# Tuning an antibody Fv against a Lactobacillus rhodanese domain

The target is a rhodanese domain-containing protein from Lactobacillus, or one domain of it: MHKISTKTLKKILLDNPNIHLIDVRTPIEFAFGHVPESINFPVEEINQFNFPKDDKYYFICHAGSRAKHACNQLQKRGYTNITHVTDGFSSWNGEVESGF

The starting Fv has a heavy chain (HC) and a light chain (LC): VH: EVQLQESGPSLVKPSQTLSLTCSVTGDSEDVGALSWIRKFPGNKLEYMGYIAFRDLVDYHPSLKSRISITRDTSKNQHYLQLSSVTTEDTATYYCANSSGVYWGEGTLVTVSA VL: DIVLTQSPATLSVTPGDSVSLSCRASQSVDRLLHWYQQKSHESPRLLIKYAKILNSGIPSRFSGSGSGTDFTLSINSVETEDFGMYFCQQDRQLPLTFGGGTKLEIK

Predicted structure:
């Protein structure tokens, strides 16, 4: 499992905006503001996460702990290319989209 | 483990401002957004407001003219102010995190002359 | 505002009975419907998240079902500690709203 900061995530998004960025916060948290192009998948529903195991995924939450839990659960299920955004959306200084 | 605890006065006079603090403590800082909820006599729960990323707020429309929700992230504290209170504002006041897993113990506030 | 209507208002049962509590939304809330228990002098306790996901530490006798506008909380074989108030809550649309509650009481 790789670990990056939101500073590094911002650079990655500038180079490749089509990464799979998964926001595991609640839908209402996501609706108030999220990283553009991220997909909301609340951590409480992580057992329903069934995207292809061979793809690369980045996981973000508010400050890191929910995303860490999601990454650990998916790693146990055979996901091998998992990146944890450790400082979370609370440290994000880039563009923000709103809405569900 | 996260703990939420409300604090403030238990008695407020009509027309005054009710001020409450929600203190967040524990091993996790990933609380995110926080709501204020109150329970009236008769077991009715009412959402009052929500504070999110970059201090974006939402207030219940019936309270919008007299409510303020703020926070101080350096102290891990959130604040509720409700102005121009009446006896109808008598309730137990709670703070809760966005997932609903963590709730404060609640604090009864009585509005009485 | 999305109105959540809970029925019945009161449900009187004997321990060991199985019960179902209803929550109906005035418009679709998708899966964003959650269930809480509140006993006297306690804070609300999250039971079910997103219509049917059991919260950690909640006994398996509790379950939830439904989507859209019709939701059910089920308790298989009610135990004495289950008596109290039950509330549904939606967060699909602001303002967030709660149902009026169902009181589960001993017969």

The target site spans helices and loops. It includes nonpolar P27, I28 and F32, acidic E29, E44 and E45, the stretch from C61 to R66, and aromatic F89, W92 and F100.

All structures and binding outcomes here come from computation, not measurement. Numbering runs sequentially along each chain and follows no antibody scheme. Each step mutates the template, the best design so far.

## Step 1: HC S28->I + LC R92->F

When HC S28->I + LC R92->F is introduced into the template, predicted binding weakens. Neither residue at HC 28, in CDR-H1, holds a steady target contact, and LC 92, in CDR-L3, only grazes target F100 before and after. The contacts do not explain the decline, and the template stays.

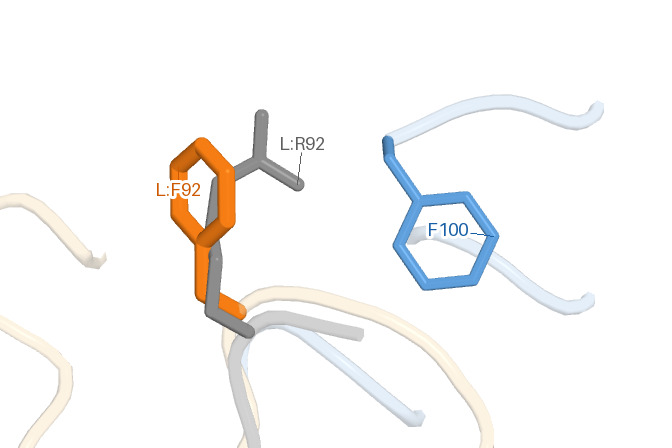
LC R92->F near target F100, with the old side chain gray, the new one orange and the target blue. In every panel, a dashed line is a polar contact in that particular model; the text counts only contacts that most of the models share.

## Step 2: LC R31->N + LC Y50->W

LC R31->N + LC Y50->W greatly weakens predicted binding. In the template, LC R31 in CDR-L1 forms a salt bridge with target E45, while LC Y50 in CDR-L2 lies against target P27, P42, E44 and E45. Asparagine lacks the charge and tryptophan may crowd the patch, but the variant yields no reliable structure to check. Neither is kept.

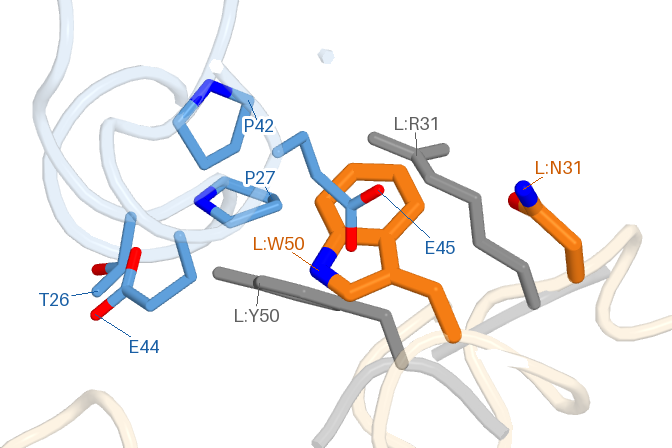
LC R31->N + LC Y50->W with target P27, P42, E44 and E45.

## Step 3: HC A52->F + LC R31->W

For HC A52->F + LC R31->W, predicted affinity goes sharply down. The complex cannot be modelled with confidence. Small HC A52, in CDR-H2, already touches target F32, so a ring may not fit, and tryptophan cannot replace the salt bridge to target E45. The pair is dropped.

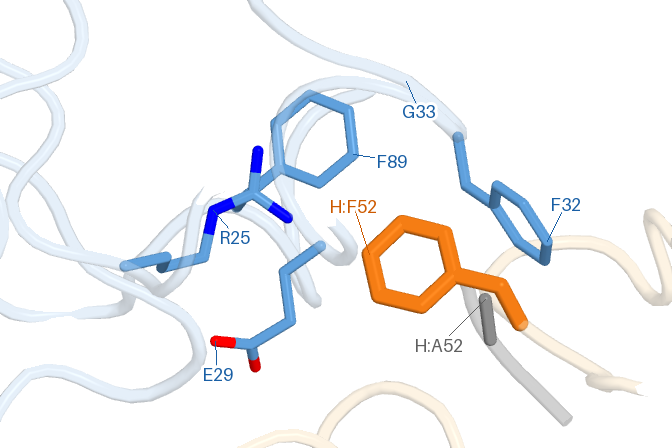
HC A52->F among target R25, E29, F32 and F89.

## Step 4: HC S98->E + LC I53->L

When HC S98->E + LC I53->L enters the template, modelled binding is much weaker. HC S98, in CDR-H3, hydrogen-bonds to target E29, which a glutamate would plausibly repel. LC I53, in CDR-L2, rests on target E45. With no dependable pose for the variant, the cause remains uncertain, and the template stands.

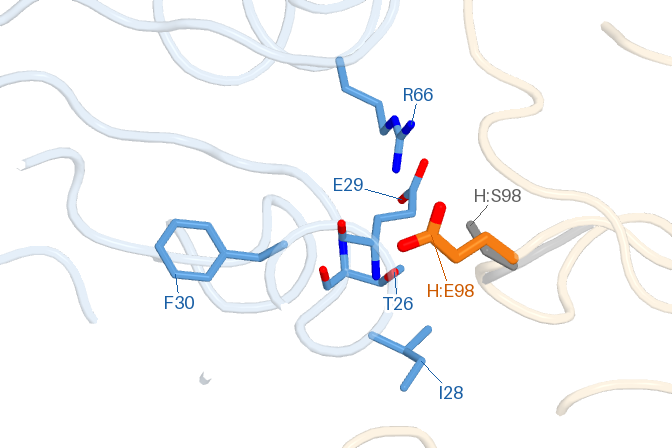
HC S98->E, overlaid on the template's pose, near target T26, I28 and E29.

## Step 5: HC G32->D + HC A52->N

HC G32->D + HC A52->N strengthens predicted binding. The CDR-H1 glycine only skims target E29, H62 and R66, whereas aspartate supplies a side chain that can accept hydrogen bonds, and it bonds to H62. HC N52 keeps alanine's contact with target F32.

Elsewhere, HC F53 gains target H62 and framework residue LC K49 gains target E44. HC S98 trades target E29 for a hydrogen bond to T26, and HC D30 loses a bond to target S65. The new hold on H62 may outweigh the losses, though neither mutation is tested alone. Both carry forward.

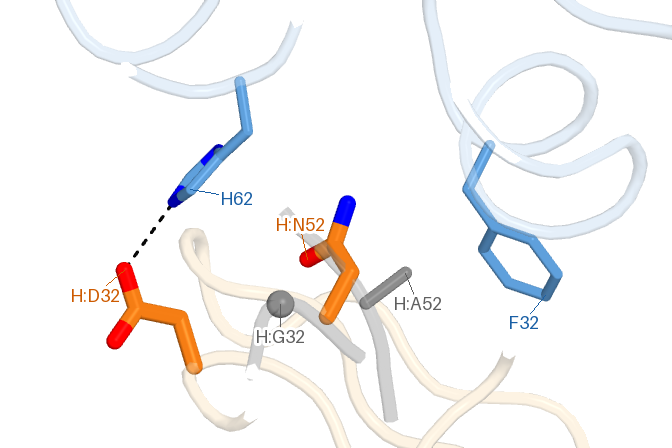
HC G32->D + HC A52->N with target F32 and H62, the old binder overlaid on the new pose.

## Step 6: HC A33->D + LC L32->I

With HC A33->D + LC L32->I, predicted affinity goes up. LC I32, in CDR-L1, touches target P27 as leucine does. HC 33, previously without a steady contact, now puts a negative charge near target E29, which is normally unfavorable. HC S98 returns to target E29 and releases T26, while LC D91 loses its packing on target P27. These contacts do not readily explain the gain. Both mutations join the template.

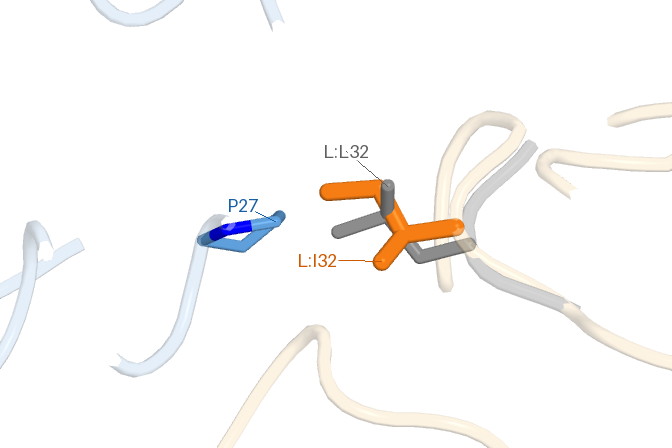
LC L32->I beside target P27.

## Step 7: HC D58->W + LC D91->I

When HC D58->W + LC D91->I is introduced, predicted binding is essentially unchanged. HC 58, in CDR-H2, meets target F32 either way, and LC 91, in CDR-L3, still only brushes target P27, I28 and F100. LC L94 gains target I28 while HC L56 loses target F32, perhaps an even trade. The pair is not adopted.

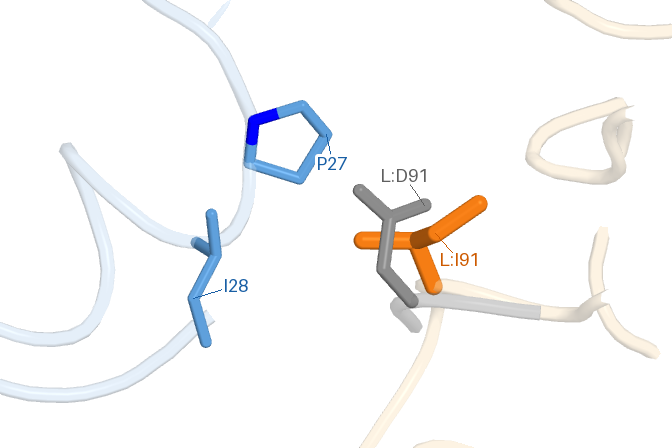
LC D91->I near target P27 and I28.

## Step 8: HC S98->I + LC R92->Y

HC S98->I + LC R92->Y greatly weakens computed binding. HC I98 reaches target I28 as well as E29, but sets a nonpolar group beside an acid. LC Y92 stays on the fringe of target F100. HC N52 loses target F32, and the salt bridge from LC R31 to target E45 breaks. The template is retained.

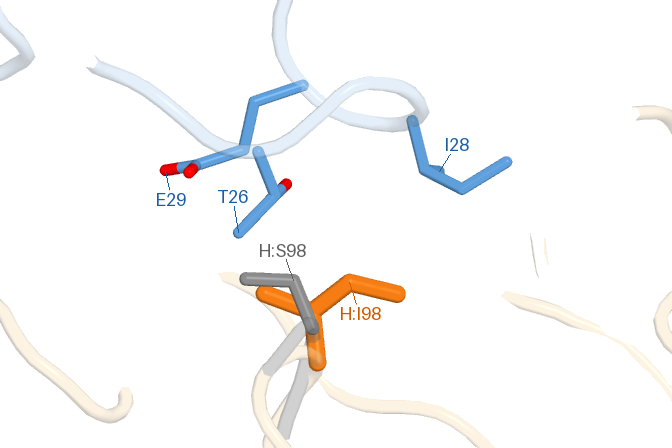
HC S98->I with target T26, I28 and E29.

## Step 9: HC S98->I + LC K49->W

For HC S98->I + LC K49->W, predicted affinity falls steeply. LC W49 touches target E44 as lysine does, but without the complementary charge. HC I98 again adds target I28, and HC N52 again loses target F32. The repetition casts suspicion on the shared isoleucine without isolating it. Neither mutation is kept.

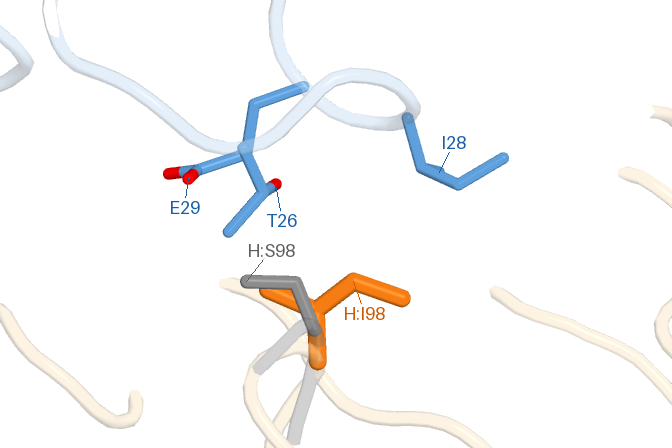
HC S98->I beside target T26, I28 and E29.

## Step 10: HC R54->F + LC L94->Y

When the template takes HC R54->F + LC L94->Y, predicted binding is far weaker. HC R54, in CDR-H2, hydrogen-bonds to the backbone of target F89 and W92, which a phenyl ring cannot do. LC L94, in CDR-L3, sits against target F32 and F100, where tyrosine may be too large. No trustworthy pose emerges to test either idea, and both mutations are dropped.

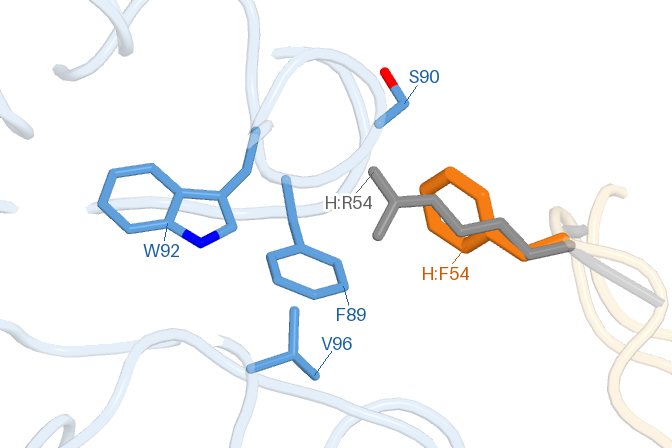
HC R54->F, overlaid on the template's pose, near target F89, S90, W92 and V96.

## Step 11: HC D30->Y + LC D91->I

HC D30->Y + LC D91->I improves modelled binding. Two marginally engaged aspartates give way to packing residues: HC Y30 lies against target R66, and LC I91 against nonpolar target I28. Neighboring HC E29 gains contact with target C61 and hydrogen bonds to G64 and R66.

LC D91->I brings no net gain in step 7, so the tyrosine may matter more, perhaps by settling CDR-H1, although HC D58->W could be masking a benefit there. Both mutations enter the template.

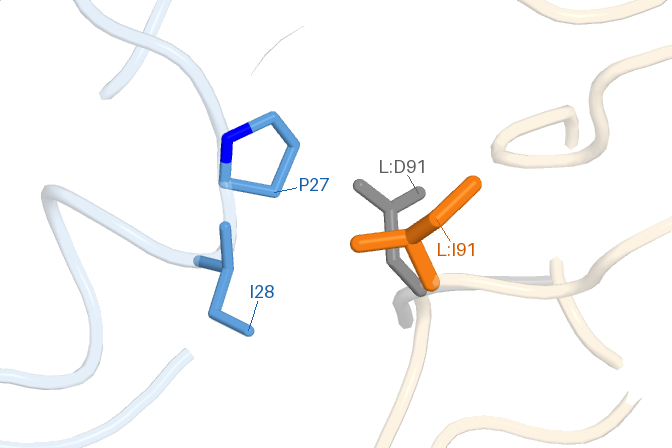
LC D91->I with target P27 and I28.

## Step 12: HC E29->Y + LC R31->N

With HC E29->Y + LC R31->N, expected affinity drops sharply. In the template, HC E29 hydrogen-bonds to the backbone of target A63, G64 and R66 and pairs with the charge of R66. LC R31 pairs with target E45. Neutralizing both may explain why the variant cannot be placed reliably. It is set aside.

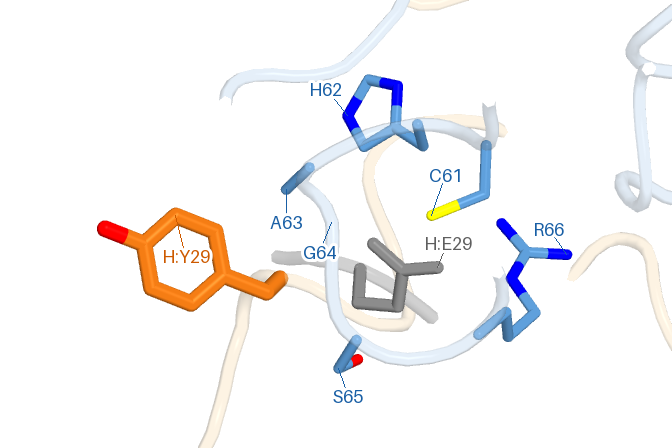
HC E29->Y, overlaid on the template's pose, beside target C61 through R66.

## Step 13: HC D58->N + LC L94->S

When HC D58->N + LC L94->S is introduced, predicted binding weakens. HC N58 still meets target F32, but LC S94 loses it and keeps only F100. LC I91 also leaves target I28, and HC S98 loses the hydrogen bond to target E29 that the template has regained. Serine probably covers this nonpolar patch less well than leucine. The template stays.

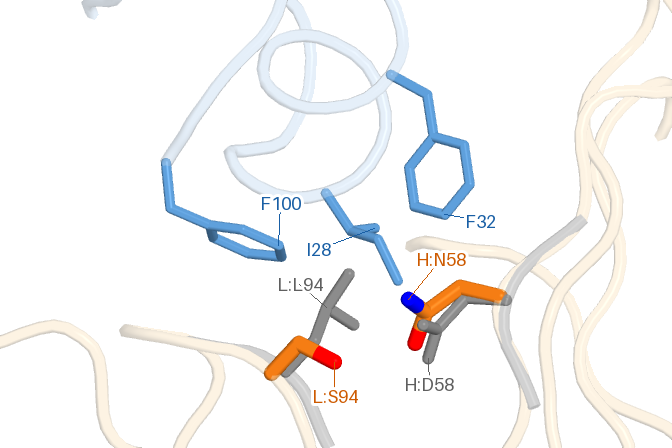
HC D58->N + LC L94->S with target I28, F32 and F100.

## Step 14: HC E29->L + LC R31->S

HC E29->L + LC R31->S severely weakens predicted binding. HC L29 touches only target A63, with none of glutamate's hydrogen bonds or its salt bridge. LC S31 lets go of target E45, and HC Y30 slips off target R66. Gains elsewhere, including a bond from HC N52 to the target F32 backbone, do not compensate. As in step 12, the lost charges are the likely cause, and the pair is discarded.

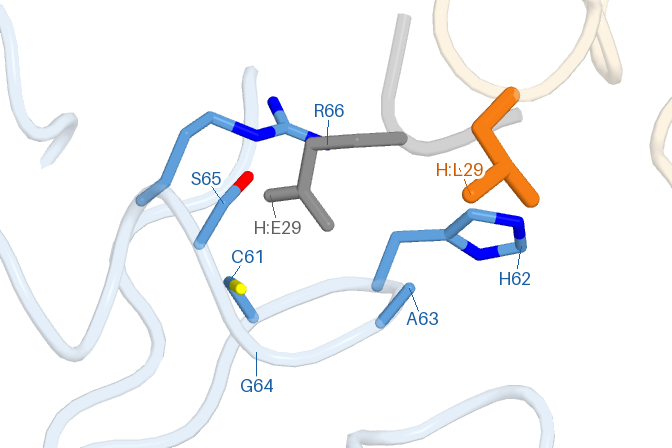
HC E29->L beside target C61 through R66.

## Step 15: HC R54->L + LC R31->Y

For HC R54->L + LC R31->Y, computed affinity is far lower. Leucine's side chain cannot donate hydrogen bonds to the backbone of target F89 and W92, and tyrosine offers target E45 no positive charge. Either loss could matter, but the modelled complex is too uncertain to say. Both arginines remain in the template.

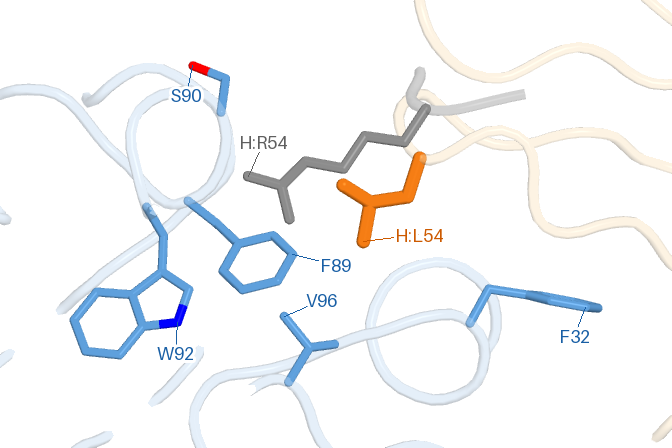
HC R54->L among target F32, F89, W92 and V96.

## Step 16: HC F53->W + LC Y50->K

When HC F53->W + LC Y50->K is introduced, predicted binding is much reduced. HC W53 preserves the contacts with target H62, F89 and S90. LC K50 forms a salt bridge with target E45 but gives up P27, P42 and E44. LC R31 loses its own bridge to E45, and HC R54 its bond to target F89. A new charge pair seems a poor substitute for a broad ring. Neither mutation is kept.

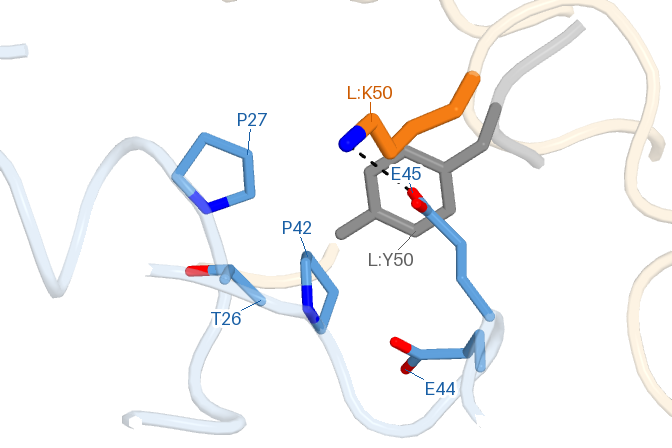
LC Y50->K with target P27, P42, E44 and E45.

## Step 17: HC L56->I + LC I32->G

HC L56->I + LC I32->G greatly weakens modelled binding. HC 56, in CDR-H2, still touches target F32, but glycine at LC 32 has no side chain to cover target P27. LC I91 shifts from target I28 to P27. The resulting gap is the likelier cause, and the template stands.

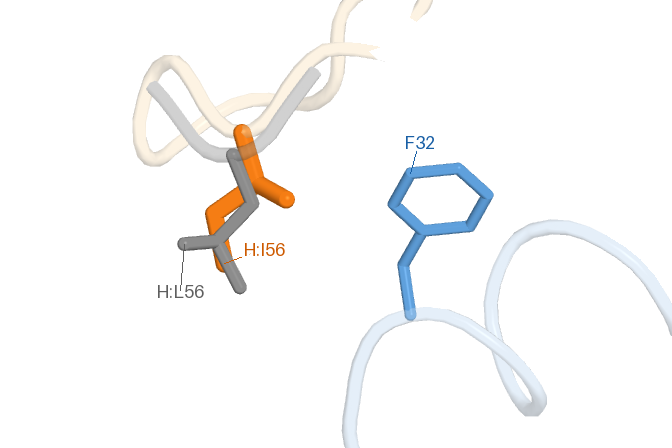
HC L56->I beside target F32.

## Step 18: HC R54->N + LC I53->T

With HC R54->N + LC I53->T, predicted affinity goes far down. LC T53 replaces packing on target E45 with a hydrogen bond, and LC R31 gains one to target Q48. However, HC N54 loses the backbone of target F89 and W92, probably because it is too short. HC E29 also loses target C61, and HC S98 its bond to target E29. The pair is dropped.

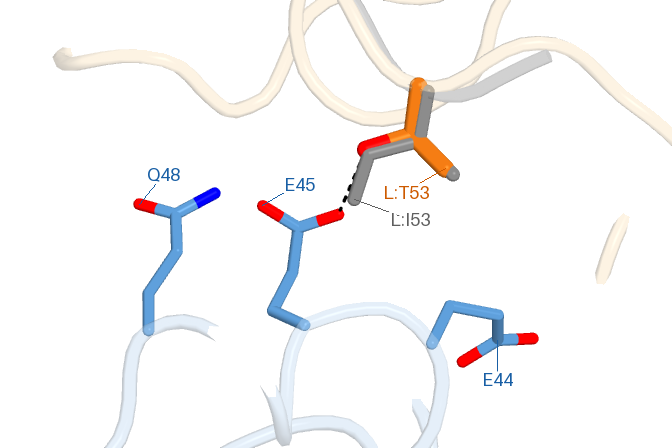
LC I53->T with target E44, E45 and Q48.

## The final design

The best design is the template from step 11, predicted to bind far better than the start. It carries HC D30->Y + HC G32->D + HC A33->D + HC A52->N + LC L32->I + LC D91->I.

Its sequence is: VH: EVQLQESGPSLVKPSQTLSLTCSVTGDSEYVDDLSWIRKFPGNKLEYMGYINFRDLVDYHPSLKSRISITRDTSKNQHYLQLSSVTTEDTATYYCANSSGVYWGEGTLVTVSA VL: DIVLTQSPATLSVTPGDSVSLSCRASQSVDRILHWYQQKSHESPRLLIKYAKILNSGIPSRFSGSGSGTDFTLSINSVETEDFGMYFCQQIRQLPLTFGGGTKLEIK

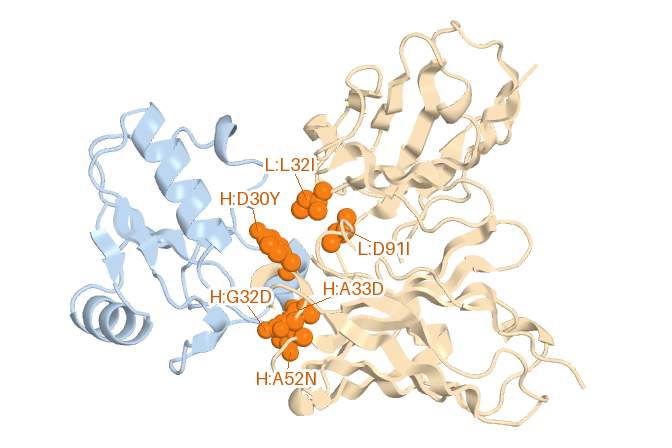
The final complex, with the target pale blue, the binder pale orange and side chains that differ from the start as orange spheres.

## What this target wants

Because mutations come in pairs, preferences at single positions are inferences. The predictions favor three charged anchors: glutamate at HC 29 for target R66 and the adjacent backbone, arginine at HC 54 for the backbone of target F89 and W92, and arginine at LC 31 for target E45. They also favor compact polar residues, with HC D32 at target H62 and HC S98 at target E29.

For packing, they favor rings at LC 50 across target P27 and its neighbors, at HC 53 against target H62 and F89, and at HC 30 against target R66. Aliphatic side chains at LC 32, 91 and 94 suit target P27, I28 and F32, respectively.

The predictions argue against neutralizing the anchors, shrinking LC 32 or LC 94, replacing LC Y50, putting a ring at HC 52, or placing an acidic or branched nonpolar residue at HC 98.